# Side-chain recognition in a minibinder for a DUF4913 protein

The target is a DUF4913 domain-containing protein from Actinomycetes.

Target sequence: MDSPALNTEEYDAVQAAVTAVAPTWAGGQRVTLNALFDRWKGITGEVEEGYSWCAPELSNDIWCRGVLAKIWPMLPARVQEIRRPELDGIDERYRRATIPWPGHAEDDAEWWIWRVPRRLEVEASEQRGEGWPPGWEMMPFPRPDSVEVIS

Starting binder sequence: RRRFRIPRDALIYAIDIFGSLIDDETLGEKADEAKEAYEDDEEDEEAYEEAVEVAAELMKEVYEKSKQ

Backbone model:
Amino acid sequence: MDSPALNTEEYDAVQAAVTAVAPTWAGGQRVTLNALFDRWKGITGEVEEGYSWCAPELSNDIWCRGVLAKIWPMLPARVQEIRRPELDGIDERYRRATIPWPGHAEDDAEWWIWRVPRRLEVEASEQRGEGWPPGWEMMPFPRPDSVEVIS
Amino acid sequence: RRRFRIPRDALIYAIDIFGSLIDDETLGEKADEAKEAYEDDEEDEEAYEEAVEVAAELMKEVYEKSKQ
């Protein structure tokens, strides 16, 4: 089912908000609200299936969610109403696919920063059994039992 | 994917994000210097290793402060 169409004024306001916070991707293409949602949905799906990058890369991958949070109050009210169910749905998936850093509150303002994927995917040759897999050694707490390393 | 070597942009972003969350001037200056050295020559292995070390120090400091 397609989302309701935005009028020109709404479309322009959305793009102005996005451009003010995050004008372009690394390749120079303009960032759009839909692209931010697609990226958040995509990384959430990857985390659900088993995240295969290093810890610093996860911080980089979820940058799109930070942009969404920063632009949200700048969006026209109708755009917020239209898009909130989708945002909440992806957020719920991400929360289920991750656990909080030990000792962090689940309702922190930038809650997604403080999450660890439940499933970390590694190459079979990198399977070590215990502790953090390669790329996660900088984590400041031991790997929780609920964080699974898969291959 | 580069599981053993952290991508440039990811390492720089991690230092920036976690550096913004601390209030320790000495560690902050150390992290800024390590980041700048790495940005100046990403092929310098000593600069890379120092950047990784400060990222880990930042994450540890942020984590320890968050428990209080």

All structures and binding effects described here are inferred by computation, not observed in experiments.

## Round 1: A10V

Carrying A10V, the binder is predicted to attach to the target less firmly. In the starting design, which serves as the first reference, A10 on the binder's first helix rests against target P56 and E57. The valine variant has no reliable modelled pose, so the cause is uncertain, although a branched side chain may be harder to accommodate in this design. Alanine stays.

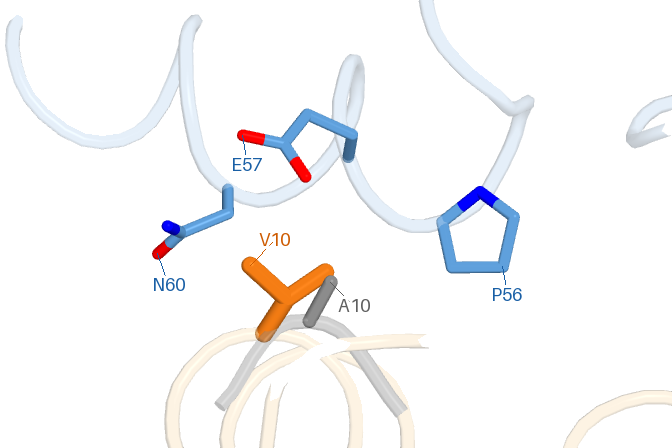
Binder mutation A10V beside target P56, E57 and N60, with the old side chain in gray, the new one in orange and target residues in blue. Only one of the repeated predictions is pictured each time, with dashes for its possible hydrogen bonds; only those that persist from model to model count as bonds in the text.

## Round 2: L21F

The L21F variant should bind the target more tightly than the reference. Leucine at this first-helix position touches only target W114, whereas phenylalanine also reaches E110 and I113. Binder F18 gains a contact with W114 as well. The broad ring probably covers this largely nonpolar patch more completely, and the variant becomes the reference.

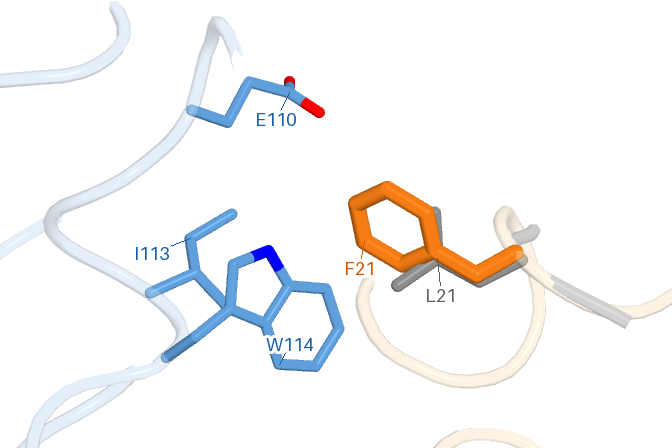
Binder mutation L21F with target E110, I113 and W114.

## Round 3: Y13L

For mutant Y13L, predicted target binding is diminished. Y13, on the binder's first helix, lies across target S59, N60 and W63. Leucine keeps N60 and W63 but no longer reaches S59. Tyrosine, with its flat ring and hydroxyl, seems better matched to this mixed polar and aromatic surface, and it is retained.

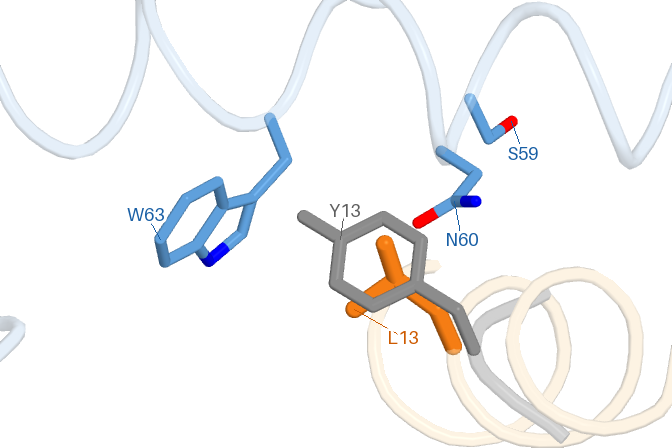
Binder mutation Y13L with target S59, N60 and W63.

## Round 4: F4K/D9R/M59N

With F4K/D9R/M59N, the binder is expected to hold the target far less firmly. In the reference, binder loop residue F4 sits on target P134, D9 grazes target N60, and third-helix M59 lies against target W101, M138, M139 and P140. The variant cannot be placed with confidence. Replacing two hydrophobic contact residues with polar ones is a plausible cause, but the three mutations cannot be judged separately. None is kept.

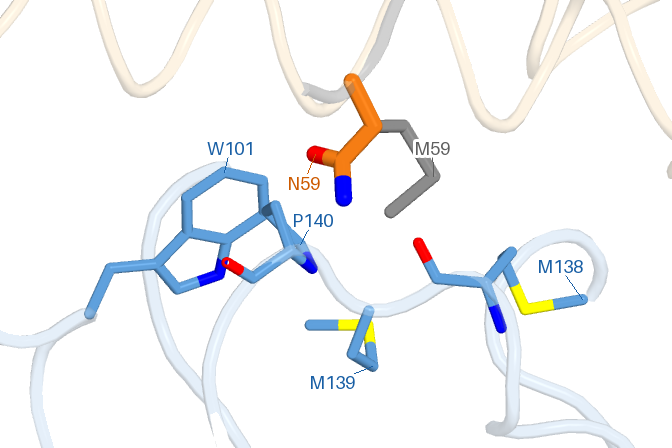
Binder mutation M59N with target W101, M138, M139 and P140, the variant being overlaid on the earlier design's pose.

## Round 5: A56V/S66M/Q68I

The A56V/S66M/Q68I variant should bind less tightly than the reference. Binder V56 touches target M138, as alanine does. Near the binder's C-terminus, M66 leans on target H104 and W114, while the previously unengaged position 68 meets target G103 and A105 and forms a backbone hydrogen bond with G103.

Elsewhere, binder A14 loses target P56 and binder M59 loses target P140. The new contacts at the tail may come at the expense of the central fit, and the reference is unchanged.

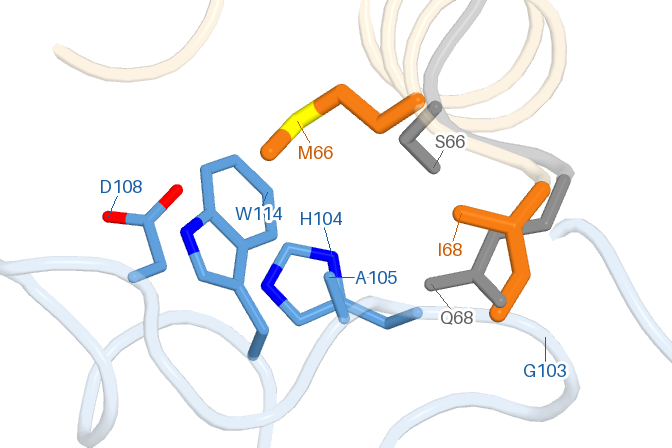
Binder mutations S66M and Q68I with target G103, H104, A105, D108 and W114.

## Round 6: F18L

For mutant F18L, computed binding is greatly diminished. F18, on the binder's first helix, contacts both target W101 and W114, and with leucine no dependable pose emerges. Since leucine is also hydrophobic, the result suggests that the site needs the reach or flat face of the ring. Phenylalanine stays.

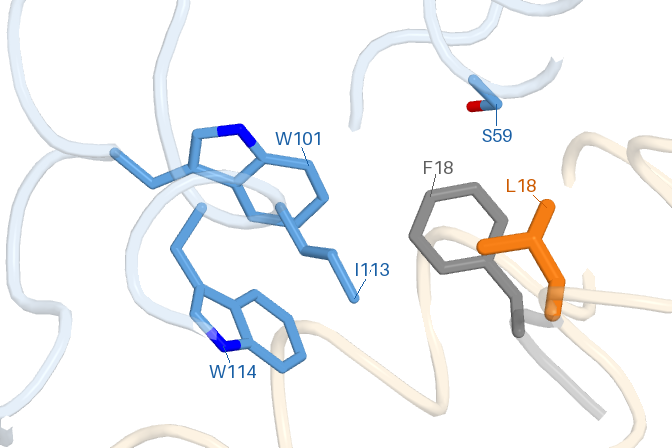
Binder mutation F18L with target S59, W101, I113 and W114.

## Round 7: A10H/Y13F/M59L

Carrying A10H/Y13F/M59L, the binder is predicted to attach far less firmly. Histidine adds bulk where binder A10 meets target P56 and E57, and phenylalanine removes the hydroxyl from the ring lying on target S59, N60 and W63. Leucine puts a shorter, branched chain where binder M59 meets target W101 and M138 to P140. The modelling settles on no credible pose and cannot single out a cause. All three are discarded.

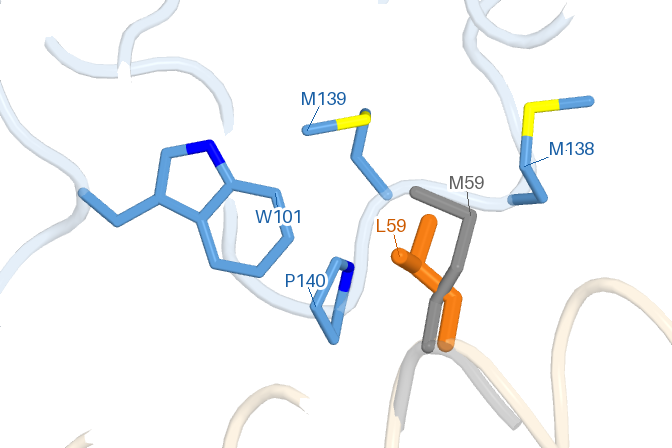
Binder mutation M59L with target W101, M138, M139 and P140.

## Round 8: A10F

The A10F variant should bind much less tightly than the reference. It has no trustworthy pose from which to read contacts. Because alanine's methyl group already touches target P56 and E57, a phenyl ring probably demands more room than the site offers. The binder keeps A10.

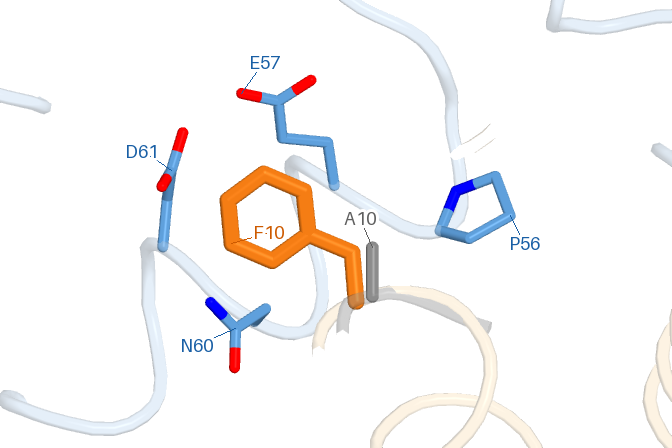
Binder mutation A10F with target P56, E57, N60 and D61.

## Round 9: V62A

For mutant V62A, predicted binding is enhanced. Valine on the binder's third helix presses against target W114, which alanine only brushes. Around it, binder S66 gains a hydrogen bond to target H104 and a contact with W114, and binder K60 reaches target P140, although binder M59 loses target M139 and P140.

The smaller side chain may let the helix settle more comfortably against the target, and alanine also favors helical structure more than valine does. This variant becomes the reference.

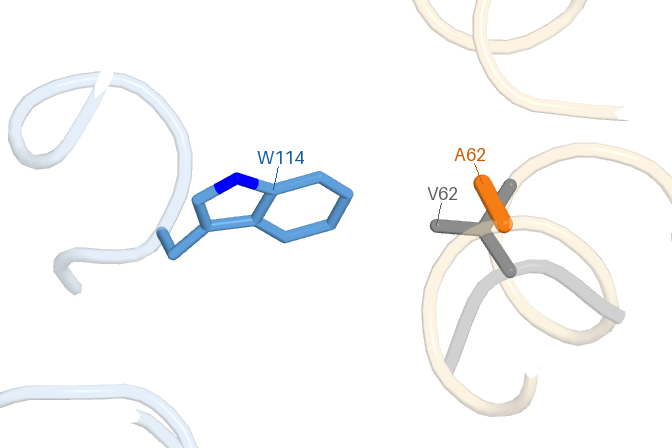
Binder mutation V62A with target W114.

## Round 10: R2H/A55L/A56K

With R2H/A55L/A56K, the binder is expected to attach more firmly. Binder loop position 2 makes no lasting target contact with either side chain. On the third helix, L55 reaches target P56, which alanine does not, and K56 maintains the contact with target M138. Binder M59 regains target M139 and A62 rests on target W114, while binder K60 loses its hold on target P140.

The added nonpolar contact from leucine is an attractive explanation, but it is not tested alone. All three mutations pass into the new reference.

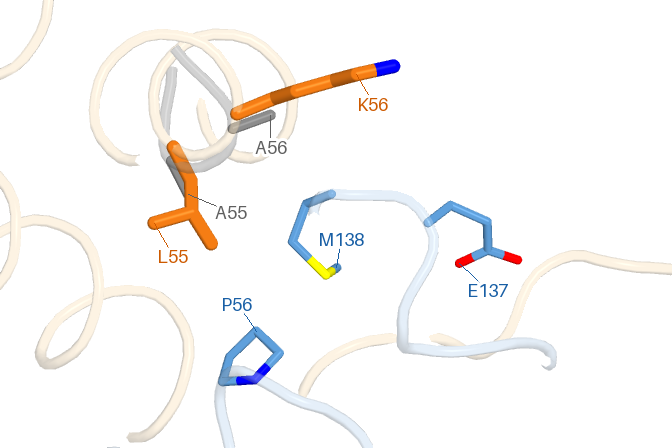
Binder mutations A56K and A55L with target P56, E137 and M138.

## Round 11: Y63E

The Y63E variant should bind less tightly than the reference. Y63, on the binder's third helix, nestles among target W101, P102, P140 and F141 and hydrogen-bonds to the backbone of P102. Glutamate keeps only W101 and P140 and lacks that bond, and binder F4 also loses target P134. A charged group is probably a poor substitute for a ring in these aromatic, proline-rich surroundings. Tyrosine stays.

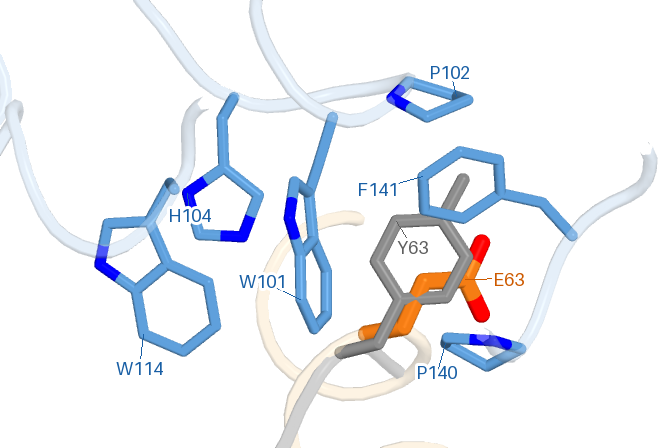
Binder mutation Y63E with target W101, P102, H104, W114, P140 and F141.

## Round 12: A10Q/F21T/Y63M

For mutant A10Q/F21T/Y63M, computed binding is sharply diminished. Binder Q10 touches target P56, E57 and N60, as alanine now does, but nearby binder P7 loses E57. T21 keeps target W114 while giving up E110 and I113. M63 retains tyrosine's neighbors without the hydrogen bond to target P102. Crowding, reduced coverage and the missing bond could each contribute, and the set is dropped.

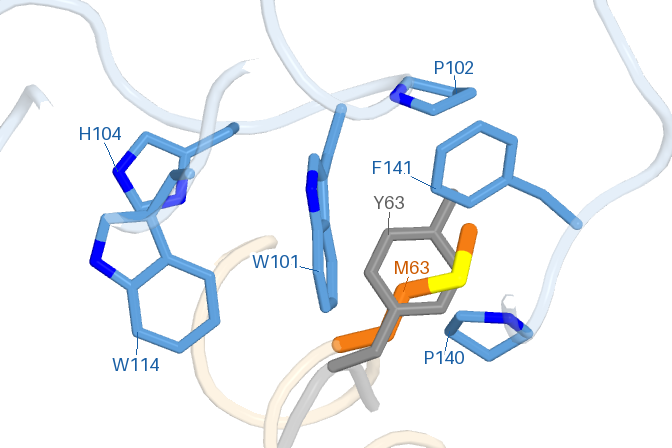
Binder mutation Y63M with target W101, P102, H104, W114, P140 and F141.

## Round 13: Y13M/F18Y/Y63F

Carrying Y13M/F18Y/Y63F, the binder is predicted to attach less firmly. Binder M13 loses target S59, as leucine did, and Y18 keeps target I113 and W114 but loses W101. F63, which has no hydroxyl to bond with target P102, leaves P102 and P140 and picks up H104, W114 and P142.

Binder I6, I17 and M59 also change partners. Together, these conservative mutations appear to shift the interface into a less favorable arrangement, and the reference stands.

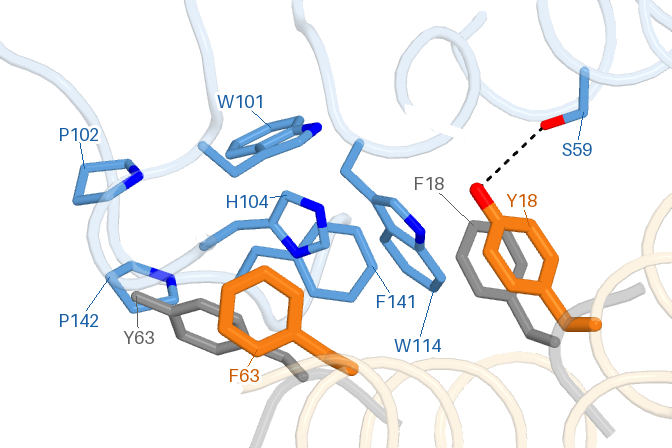
Binder mutations Y63F and F18Y with target S59, W101, P102, H104, W114, F141 and P142.

## Round 14: I17V/F18P/K60R

The I17V/F18P/K60R variant should bind far less tightly than the reference. Binder position 17 loses target I113, and position 18 loses target W101, I113 and W114. R60, like lysine, only skims target P140. Binder F21 also parts from target E110, and L55 from target P56. Proline is the likeliest cause, since it removes a ring that mattered in round 6 and tends to disrupt helices, but its effect is not isolated. Nothing is carried forward.

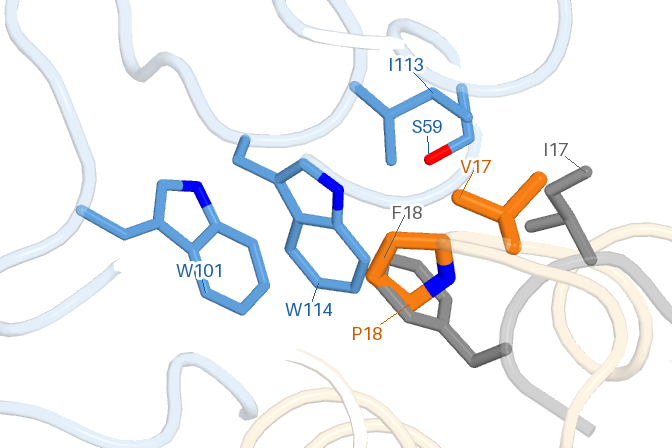
Binder mutations F18P and I17V with target S59, W101, I113 and W114.

## Round 15: I17N

For mutant I17N, predicted binding is roughly preserved. Isoleucine on the binder's first helix rests on target I113, whereas asparagine makes only glancing contact with I113 and S59. Binder P7 also loses target E57. Tolerance of a polar residue suggests that the hydrophobic contact at position 17 contributes little. With no clear gain, the reference keeps isoleucine.

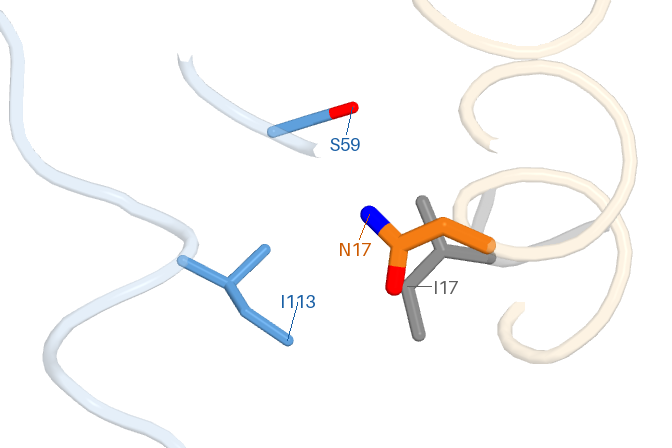
Binder mutation I17N with target S59 and I113.

## Round 16: F18L

Carrying F18L, the present reference is expected to attach far less firmly. Phenylalanine spans target W101, I113 and W114, while leucine makes no persistent target contact. The agreement with round 6 suggests that the mutations adopted since then have not relieved the need for this ring. F18 is retained.

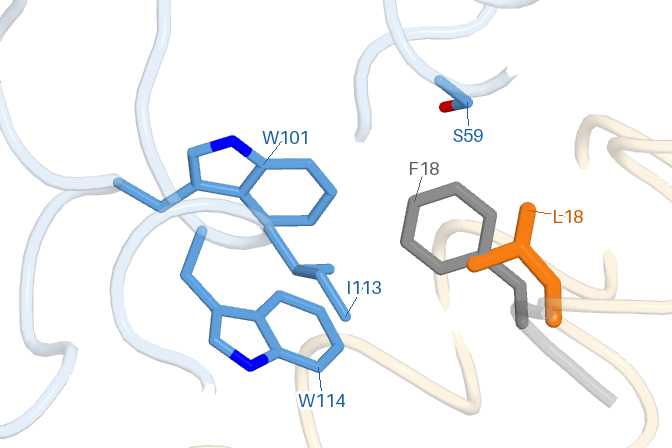
Binder mutation F18L with target S59, W101, I113 and W114.

## Round 17: F21L

The F21L variant should bind much less tightly than the reference. Leucine still touches target I113 and W114 but falls short of E110. The effects spread: binder Y13 loses target S59 and W63, binder I6 trades target C54 for M138, and binder I17 and M59 gain target S59 and F141, respectively. This reversal of round 2 suggests that the ring helps to position the whole binder, and F21 stays.

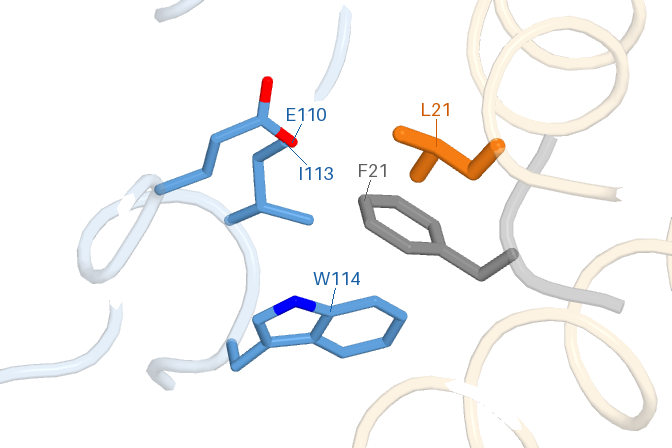
Binder mutation F21L with target E110, I113 and W114.

## Round 18: A10V

For mutant A10V, computed binding is about the same as for the reference. Valine contacts target P56, E57 and N60, just as alanine does, though binder I6 loses target C54. The same mutation was unfavorable in round 1, so tolerance of a little extra bulk seems to depend on the rest of the binder. The contacts do not show why. Alanine is kept.

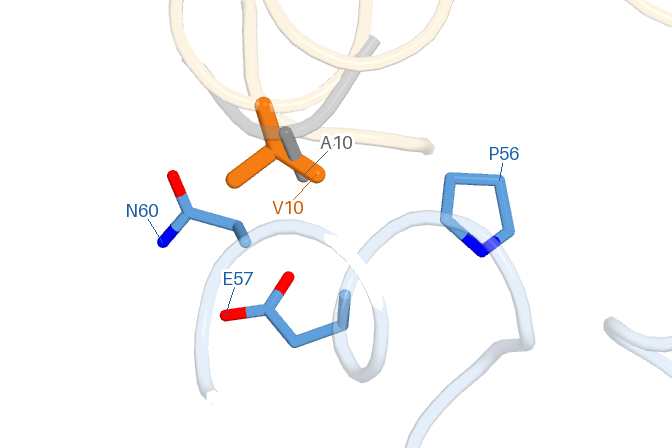
Binder mutation A10V with target P56, E57 and N60.

## Round 19: P7A/A10F/A62S

With P7A/A10F/A62S, the binder is predicted to attach far less firmly. Binder loop position 7 loses target E57, and S62 only grazes target W114. F10 touches target P56, E57 and N60, reaching no new partner despite its size. Crowding at position 10 would fit round 8, although the other two mutations may share the cost. The reference is unchanged.

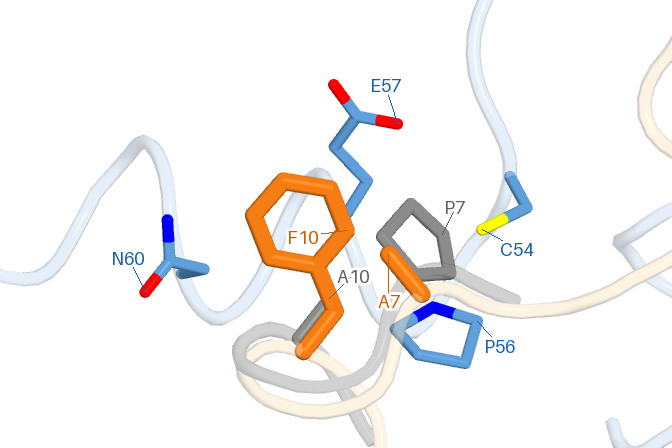
Binder mutations A10F and P7A with target C54, P56, E57 and N60.

## What the target asks of a binder

The best design is the reference from round 10, which differs from the start by R2H/L21F/A55L/A56K/V62A. It is predicted to bind far better than the starting design, and its interface is modelled with confidence.

Final binder sequence: RHRFRIPRDALIYAIDIFGSFIDDETLGEKADEAKEAYEDDEEDEEAYEEAVEVLKELMKEAYEKSKQ

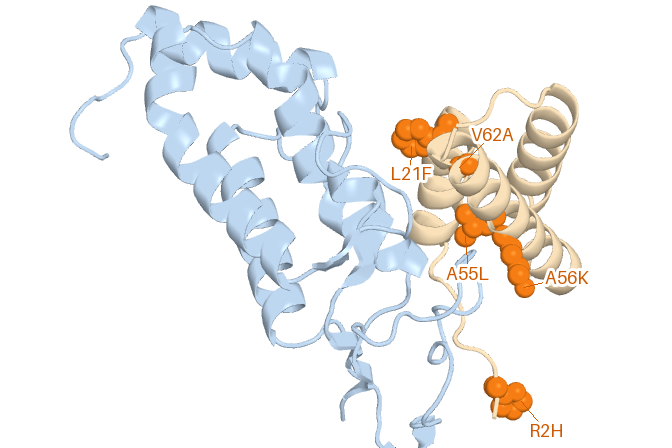
The whole final complex, with the target in pale blue, the binder in pale orange and the side chains that differ from the start as orange spheres.

The predictions favor aromatic residues at four binder positions. Phenylalanine at 18 and 21 covers the target surface around W101, I113 and W114, and leucine is an inadequate replacement at either. Tyrosine at 13 spans target S59, N60 and W63. Tyrosine at 63 fits among target W101, P102, P140 and F141 and adds a hydrogen bond to the P102 backbone.

Small side chains are favored at the close approaches: alanine at binder position 10, against target P56, E57 and N60, and at 62, against target W114. Binder S66 supplies a hydrogen bond to target H104. Nonpolar contacts from binder F4, I6, L55 and M59 extend the interface over target C54, P56 and the loop from P134 to P140, though none of these residues is tested alone. Binder position 17 tolerates a polar residue.

The predictions argue against shrinking the aromatic residues, placing a negative charge at binder position 63 or putting a large side chain at 10. Extra contacts at the binder's tail are no assurance of better predicted binding, and seem less valuable than preserving the central fit.